Designing a minibinder against a FimD/PapC C-terminal domain

A methionine projected from a loop of the target, next to a glycine that left the neighbouring strand open to a binder's side chains. The target was a FimD/PapC C-terminal domain-containing protein from Enterobacteriaceae, and the binder was a helical miniprotein of 94 residues. Every structure and every verdict on binding below came from computation, and none from experiment.

Target sequence: VLLAVKMADGGIPPMGAEVMNSEGAVIGMVGQGGQVYARISTPSGSLLVRWGKGANRRCRVPYQFDMHSPENVIYLTTTCERK

Starting binder sequence: SMLRDIILRGFAELIAAARAVLREALTVEPDEFIDRFRRYLKYLIRDSERLAREAETASEKQLRVIFGFYVIFYDDFVEFTRQYREHLARVAAQ

A model of the two together, with the target as the first chain:
């Protein structure tokens, strides 16, 4: 899955920010322009994007996929929310 | 197939380059940027090795997907390494 992630203020997470699933596993990294290439195994959930310690260096990306083929590349623009 | 060979060679070269840059980065005084860059390189190497293994038995459709990831990984590696070099220059000018 390809995600384009932006923060509410219009900024983007820095390159190399870790993308984690709800189990704490790193399933991707932030690339150029806030793009994330990750394998997502569930149709919905929340990802944690983290690039440092403290609440100011993380944000969360809620996601939900409708019924779709897992073999297709999916492009989404999402908002990464500070929580 | 020709696409499989391109992918395998490409990832091998990318992995070797990333390992070389990581070796250098491990000798640099760590800061927040350097720590993030080191973790990125380690992740890139591991995920590239995984994709290369998948490519060995992949169908043509799967190979096209894997090649897309290779292109993205390569472009990101080049850009983040450029930022790393720029960061080192800034620190040295201090």
């Amino acid at each position: 899955v390809l995600l384009a992630v932006k923060m509410a203020d219009g900024g983007i997470p820095p390159m190399g920010a870790e993308v984690m699933n709800s189990e704490g596993a790193v399933i991707g990294m932030v690339g150029q322009g806030g793009q994330v290439y990750a394998r997502i195994s569930t149709p919905s959930g929340s990802l944690l994007v983290r690039w440092g310690k403290g609440a100011n260096r993380r944000c969360r990306v809620p996601y939900q996929f409708d019924m779709h083929s897992p073999e297709n590349v999916i492009y989404l623009t999402t908002t990464c929310e500070r929580k | 197939s020709m696409l499989r060979d391109i992918i395998l060679r490409g990832f091998a070269e990318l992995i070797a380059a990333a390992r070389a840059v990581l070796r250098e980065a491990l000798t640099v005084e760590p800061d927040e940027f350097i720590d993030r860059f080191r973790r990125y390189l380690k992740y890139l190497i591991r995920d590239s090795e995984r994709l290369a293994r998948e490519a060995e038995t992949a169908s043509e459709k799967q190979l096209r997907v894997i090649f897309g990831f290779y292109v993205i990984f390569y472009d990101d590696f080049v850009e983040f390494t450029r930022q790393y070099r720029e960061h080192l220059a800034r620190v040295a000018a201090q």

The binder's second and third helices lay across this methionine, the target's Met15, and the strands beside it. Each round altered the template, meaning the best design so far, and was judged against it. All substitutions were made in the binder.

Round 1. Asp76→Ile, in helix 3, made the design much less likely to bind, by the model. The aspartate had rested against the target's Met15 and Gly31 and formed hydrogen bonds to Gln32, including its backbone. With isoleucine, no reliable binding arrangement emerged. A branched hydrocarbon side chain cannot form hydrogen bonds, which probably mattered beside these polar groups. The template kept Asp76.

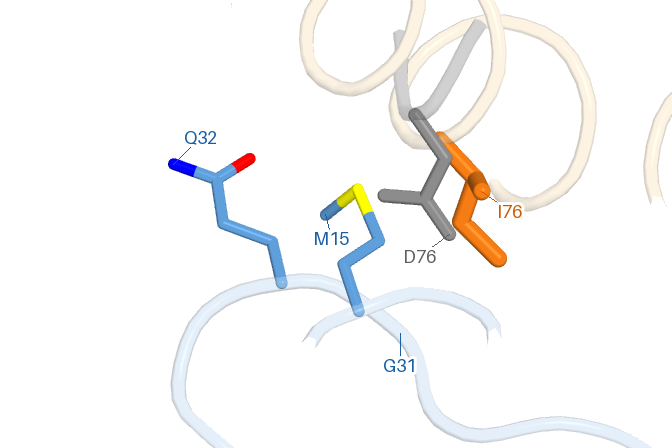
Asp76→Ile beside the target's Met15, Gly31 and Gln32, with the old side chain in gray, the new one in orange and target residues in blue. Dashes in these pictures mark polar contacts in a single prediction; only those that persist from model to model count as bonds in the text.

Round 2. Ala12→Ile, in helix 1, left the predicted chance of binding essentially unchanged. Neither residue made lasting contact with the target, so the added bulk had no evident partner there. The substitution was not retained.

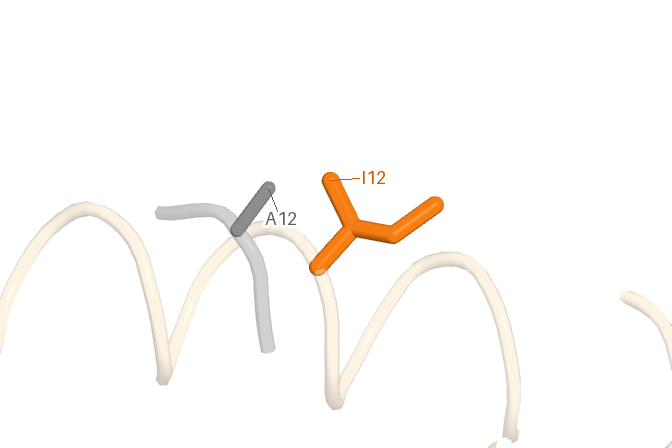
Ala12→Ile, with no target residue near enough to be drawn.

Round 3. With Arg50→Asp, in helix 2, the model found binding about as likely as before. The binder's arginine had lain against the target's Arg39, bringing two positive charges together. Aspartate removed that repulsion but only grazed Arg39, while the binder's Val65 picked up contact with the target's Val73. Relief of the repulsion may have been offset by lost packing, and Arg50 stayed.

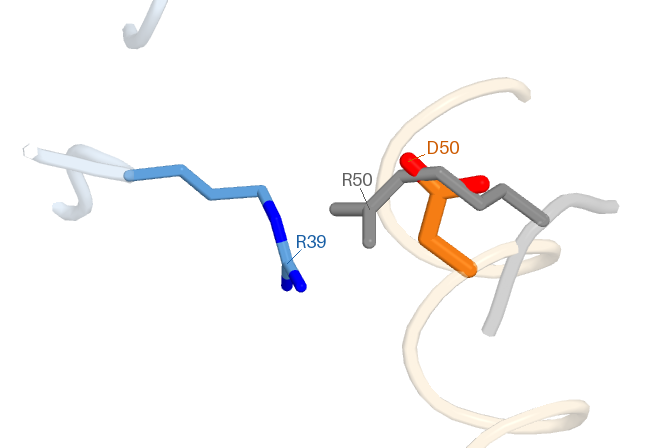
Arg50→Asp near the target's Arg39.

Round 4. Glu32→Tyr, in helix 2, gave a design that the model judged more likely to bind. Glutamate had formed a salt bridge with the target's Arg57. Tyrosine hydrogen-bonded to Arg57 and to the backbone of Trp51, and packed against both residues. A ring with a polar tip apparently suited this edge of the site better than a charge alone. Farther along the helix, the binder's Tyr43 gained a hydrogen bond to the target's Glu18, and Leu44 took over its contact with the target's Met29. This design became the template.

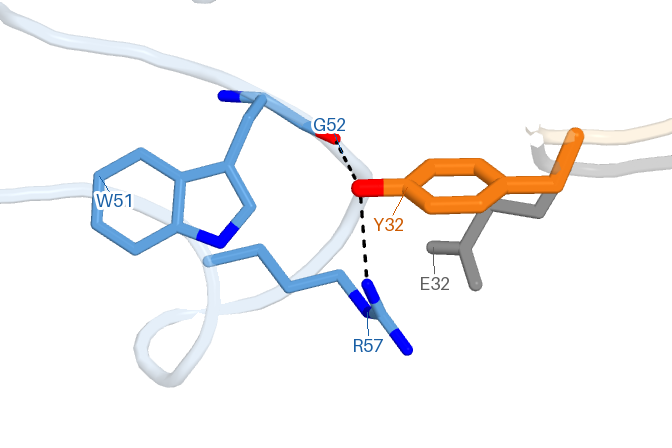
Glu32→Tyr with the target's Trp51, Gly52 and Arg57.

Round 5. Arg36→Phe, in helix 2, sharply lowered the modelled likelihood of binding. Arginine had stretched over the target's Pro14 and Gly16 and hydrogen-bonded to the backbone of Met15. The variant could not be placed on the target with confidence, perhaps because a rigid ring without a hydrogen-bond donor fitted the loop poorly. Arg36 was kept.

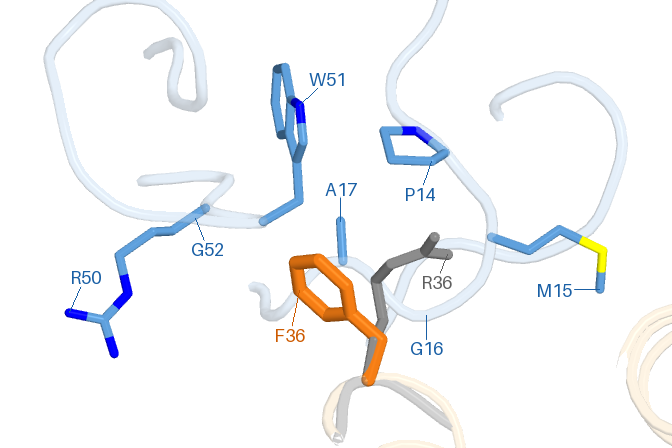
Arg36→Phe, laid onto the template's pose, near the target's Pro14, Met15, Gly16 and Trp51.

Round 6. After Tyr43→His, in helix 2, binding was far less likely by the model. Histidine preserved the hydrogen bond to the target's Glu18 and the contact with Val26, and exchanged packing on Glu18 for packing on Met29. However, the binder's Arg46 lost its hydrogen bond to the target's Val26 backbone, and Phe73 came away from Met29. The smaller ring may have supported its neighbours less well, although these shifts hardly explained so large a drop. Tyr43 remained.

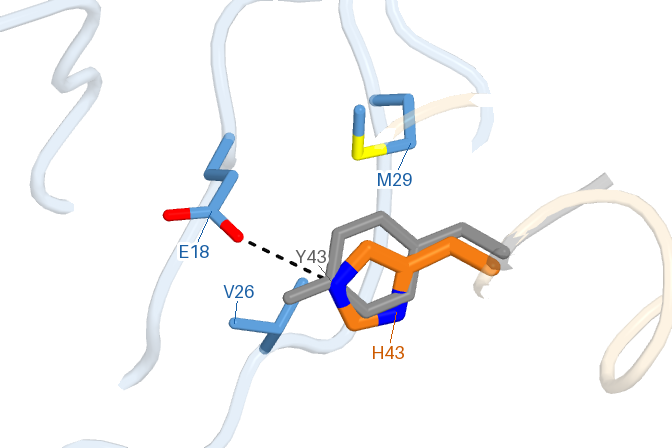
Tyr43→His among the target's Glu18, Val26 and Met29.

Round 7. Arg46→Lys, also in helix 2, made predicted binding less likely. Arginine had donated a hydrogen bond to the backbone of the target's Val26, whereas lysine found no stable partner. The binder's Tyr43 moved from the target's Glu18 to the backbone of Ile27 and Gly28, and Leu44 left Met29. Since the charge was conserved, arginine's reach and broad hydrogen-bonding head were the probable advantages. The template was unchanged.

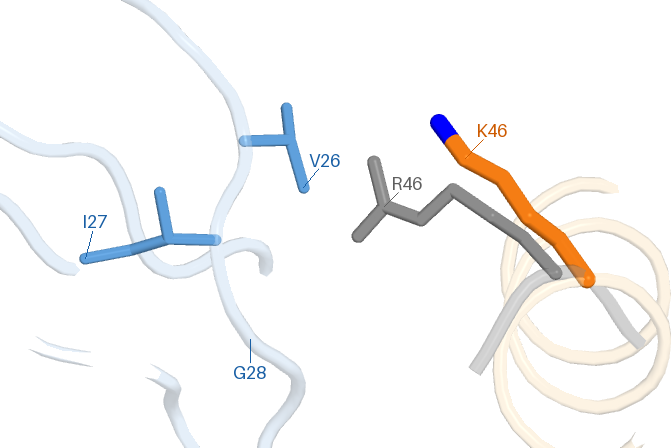
Arg46→Lys beside the target's Val26, Ile27 and Gly28.

Round 8. Leu51→Gly/Glu54→His/Asp76→Phe produced a design much less likely to bind, according to the model. In helix 2, Leu51 had only brushed the target's Tyr37 and Arg39, while Glu54 had formed a salt bridge with Arg39. The variant had no dependable docked position. It gave up that bridge, placed a flexible glycine in a helix and again removed the polar side chain facing the target's Gln32. Any of these could have contributed, and all three substitutions were discarded.

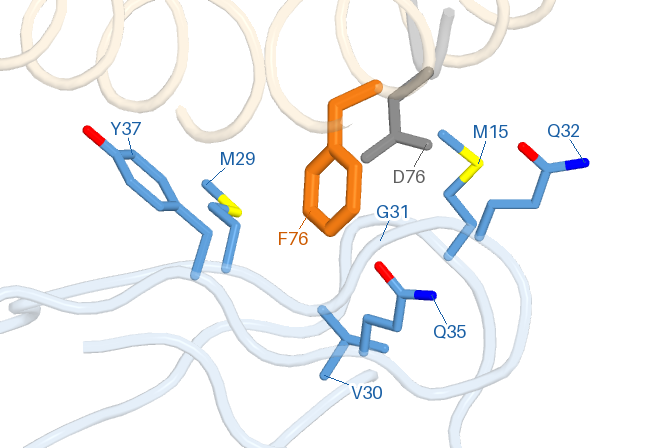
Asp76→Phe near the target's Met15, Met29, Gly31, Gln32 and Tyr37.

Round 9. The model rated Phe73→Glu, in helix 3, less likely to bind. Phenylalanine had covered the target's Met29 and Tyr37, but glutamate kept only a marginal contact with Tyr37. The binder's Tyr40 also lost Met29, and Tyr43 shifted from the target's Glu18 toward Gly28 and Met29. A carboxylate was presumably a poor cover for this largely nonpolar patch, and Phe73 was retained.

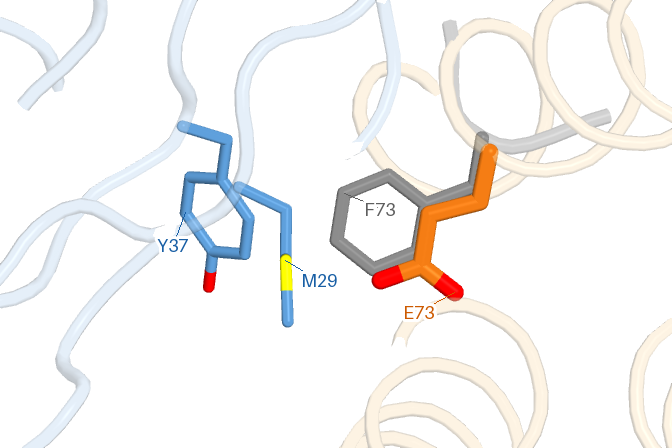
Phe73→Glu facing the target's Met29 and Tyr37.

Round 10. Tyr40→Gln, in helix 2, left the design far less likely to bind in the model. The tyrosine had lain on the target's Gly16 and Met29, and without it no convincing complex was predicted. Glycine exposes a flat stretch of backbone that an aromatic ring can cover, a role that the slimmer, polar glutamine probably could not fill. Tyr40 stayed.

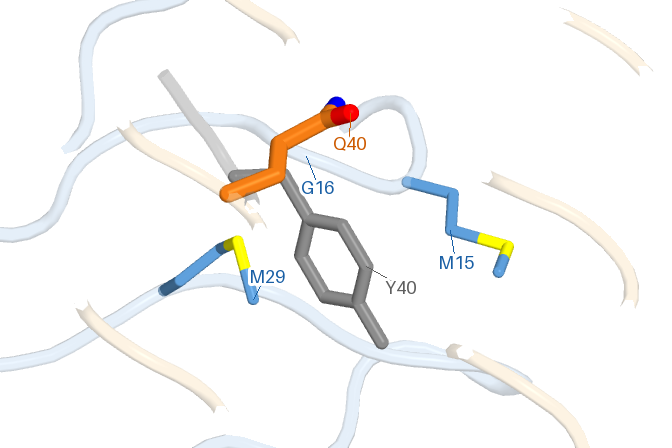
Tyr40→Gln over the target's Met15, Gly16 and Met29.

Round 11. For Tyr32→His/Tyr40→Leu/Leu51→Phe, all in helix 2, the computed likelihood of binding fell steeply. The variant lacked both the tyrosine that engaged the target's Trp51 and Arg57 and the one that covered Gly16 and Met29, and it carried more bulk near Tyr37 and Arg39. Its placement was uncertain. The result agreed with a need for a ring at position 40, but could not be assigned to one substitution. None was kept.

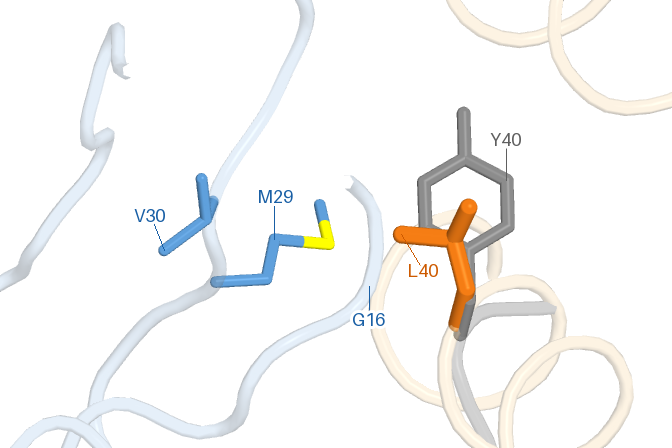
Tyr40→Leu, laid onto the template's pose, near the target's Gly16, Met29 and Val30.

Round 12. Arg50→Ile made the design more likely to bind, by the model. Isoleucine packed against the target's Arg39, as the binder's arginine had, but brought no positive charge. Aspartate in round 3 had also removed that charge while losing most of the contact, so the benefit probably required both relief of repulsion and continued packing. Ile50 entered the template.

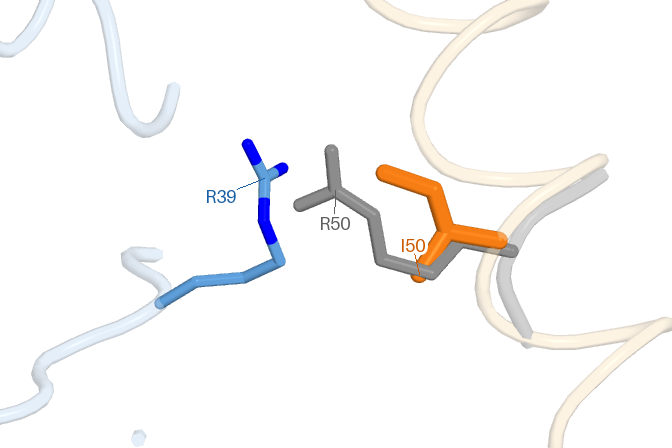
Arg50→Ile against the target's Arg39.

Round 13. With Ile72→Asp, in helix 3, modelled binding became much less likely. Isoleucine had made a hydrophobic contact with the target's Leu2, and the variant settled into no trustworthy arrangement. Besides removing that contact, the substitution placed a second negative charge one helical turn from the binder's Asp76, which may have been unfavorable. The template kept Ile72.

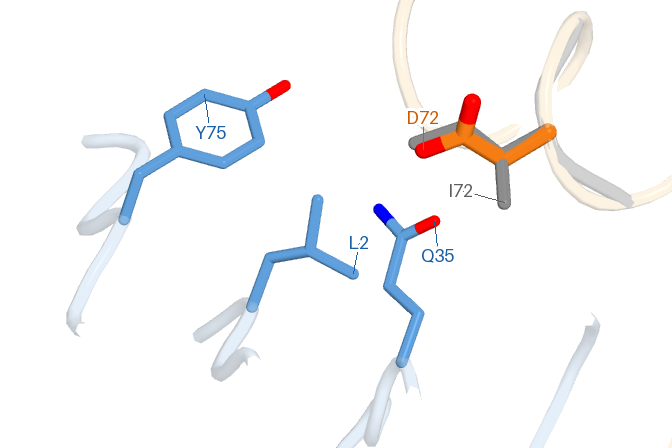
Ile72→Asp, laid onto the template's pose, near the target's Leu2, Gln35 and Tyr75.

Round 14. Asp76→Ser greatly reduced the predicted chance of binding. No well-defined complex remained to replace the aspartate's contacts with the target's Met15, Gly31 and Gln32. Serine can form hydrogen bonds but is shorter and uncharged, so polarity alone seemed insufficient in this template. Asp76 was left in place.

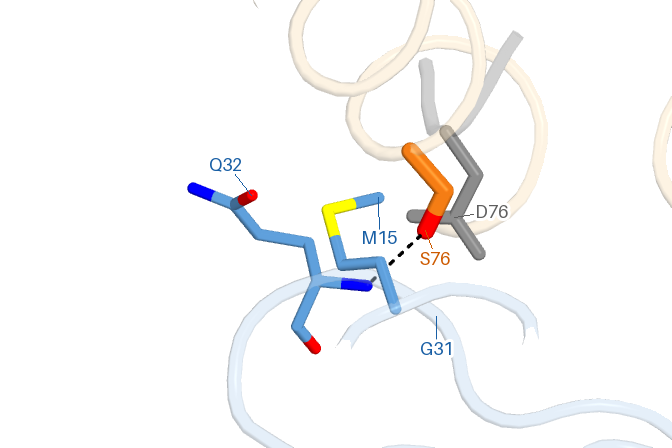
Asp76→Ser beside the target's Met15, Gly31 and Gln32.

Round 15. Asp47→Glu/Ile72→Asp/Asp76→Ser yielded a design more likely to bind, by the model, although two of these substitutions had each been very damaging alone. In helix 2, Asp47 had touched the target's Tyr37, whereas the longer Glu47 formed a salt bridge with Arg39. Asp72 gave up the isoleucine's contact with the target's Leu2 to pack against Tyr37 and hydrogen-bond to it, and Ser76 maintained the bond to the Gln32 backbone. The binder's Tyr43 moved from the target's Glu18 and Val26 onto Gly28 and Met29. One reading was that this part of helix 3 needed exactly one aspartate, at either 72 or 76. Glu47 was never tested alone, however, and might have enabled the gain. All three were carried forward.

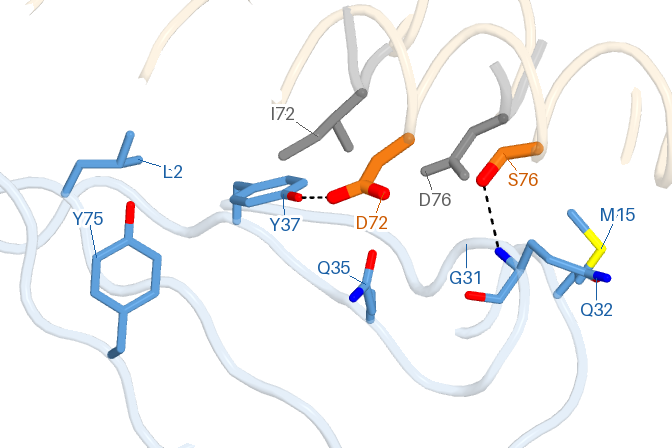
Ile72→Asp/Asp76→Ser with the target's Leu2, Met15, Gly31, Gln32 and Tyr37.

Round 16. The model judged Phe69→Ile, in helix 3, more likely to bind. Phenylalanine had touched the target's Leu2, Tyr37 and Val73, while isoleucine packed against Tyr37 alone, and the binder's Phe73 also lost contact with Tyr37. At the other end of the interface, the binder's Tyr32 and Arg36 gained packing on the target's Trp51 and Pro14, respectively. The local contacts did not explain the improvement, but a smaller side chain may have let the helices seat better. This became the template.

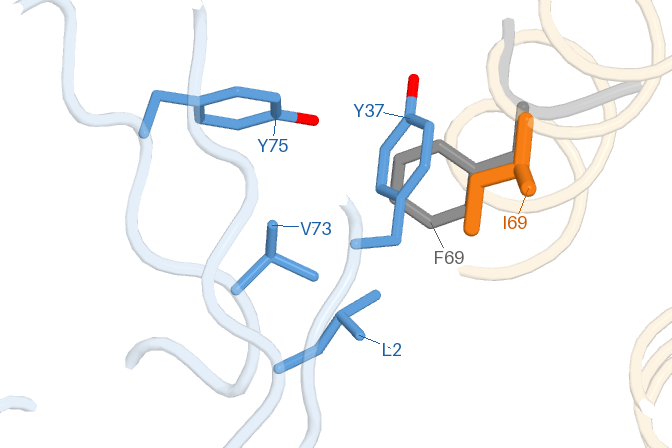
Phe69→Ile near the target's Leu2, Tyr37, Val73 and Tyr75.

Round 17. Arg39→Lys/Glu79→Tyr/Phe80→Val made binding far less likely in the prediction. The binder's Lys39, in helix 2, preserved the salt bridge to the target's Glu18, and Tyr79, in helix 3, still packed against Met15 and Gln32. Val80 touched Met15 but no longer reached Gly16. The binder's Arg36 also lost its packing on the target's Pro14 and Gly16, and its backbone hydrogen bond slipped from Met15 to Gly16. A looser grip on this loop was a plausible cause, though no substitution was isolated. The set was rejected.

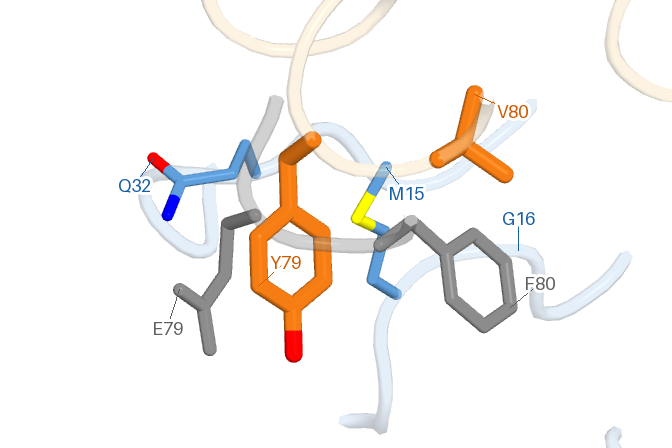
Glu79→Tyr/Phe80→Val beside the target's Met15, Gly16 and Gln32.

Round 18. Arg36→His/Tyr43→Asn/Gln62→Asn was less likely to bind, by the model. His36 kept the hydrogen bond to the target's Met15 backbone and packed on Gly16 and Trp51, but left Pro14. Asn43 bonded to the target's Glu18 instead of covering Gly28 and Met29, while position 62, in helix 3, still only skimmed the target's Asn72. The binder shifted, breaking the salt bridges from its Arg39 to the target's Glu18 and from its Glu54 to the target's Arg39, as well as the bond from Asp72 to Tyr37. Its Arg46 regained the target's Val26 backbone but approached the like-charged Arg39. This rearrangement probably accounted for the decline, and the template stood.

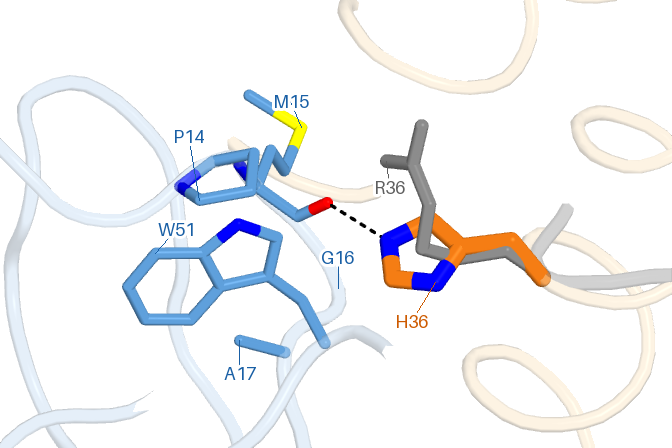
Arg36→His near the target's Pro14, Met15, Gly16 and Trp51.

The best design was that of round 16, which carried Glu32→Tyr/Asp47→Glu/Arg50→Ile/Phe69→Ile/Ile72→Asp/Asp76→Ser. By the model, it was far more likely to bind than the starting design, and its interface was predicted with confidence.

Final binder sequence: SMLRDIILRGFAELIAAARAVLREALTVEPDYFIDRFRRYLKYLIRESEILAREAETASEKQLRVIFGIYVDFYDSFVEFTRQYREHLARVAAQ

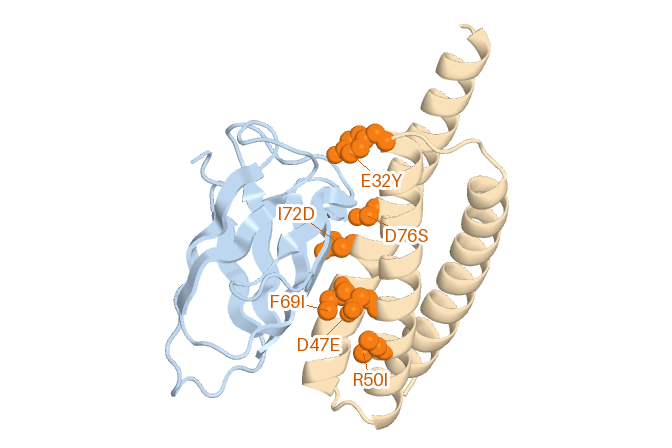
The final complex, with the target in pale blue, the binder in pale orange and the side chains that differ from the start as orange spheres.

The predictions favored a close grip on the target's Pro14, Met15 and Gly16, supplied by the binder's Arg36, Glu79 and Phe80. They favored aromatic rings at binder positions 40, 43 and 73, around the target's Gly16, Gly28 and Met29, and a tyrosine at 32 to pack on Trp51 and bond to the backbone of Trp51 and Gly52. Charges were paired, with the binder's Arg39 facing the target's Glu18 and its Glu54 facing the target's Arg39, beside an uncharged, hydrophobic residue at 50. The target's Tyr37 was best served by Ile69 and Asp72, the latter in combination with Glu47 and with Ser76 bonded to the Gln32 backbone.

The predictions disfavored hydrophobic side chains at binder position 76, phenylalanine at 36, lysine at 46, a carboxylate at 73 and smaller replacements for the tyrosines at 40 and 43. They also weighed against introducing Asp72 or Ser76 alone, since these were favorable only as part of a joint substitution.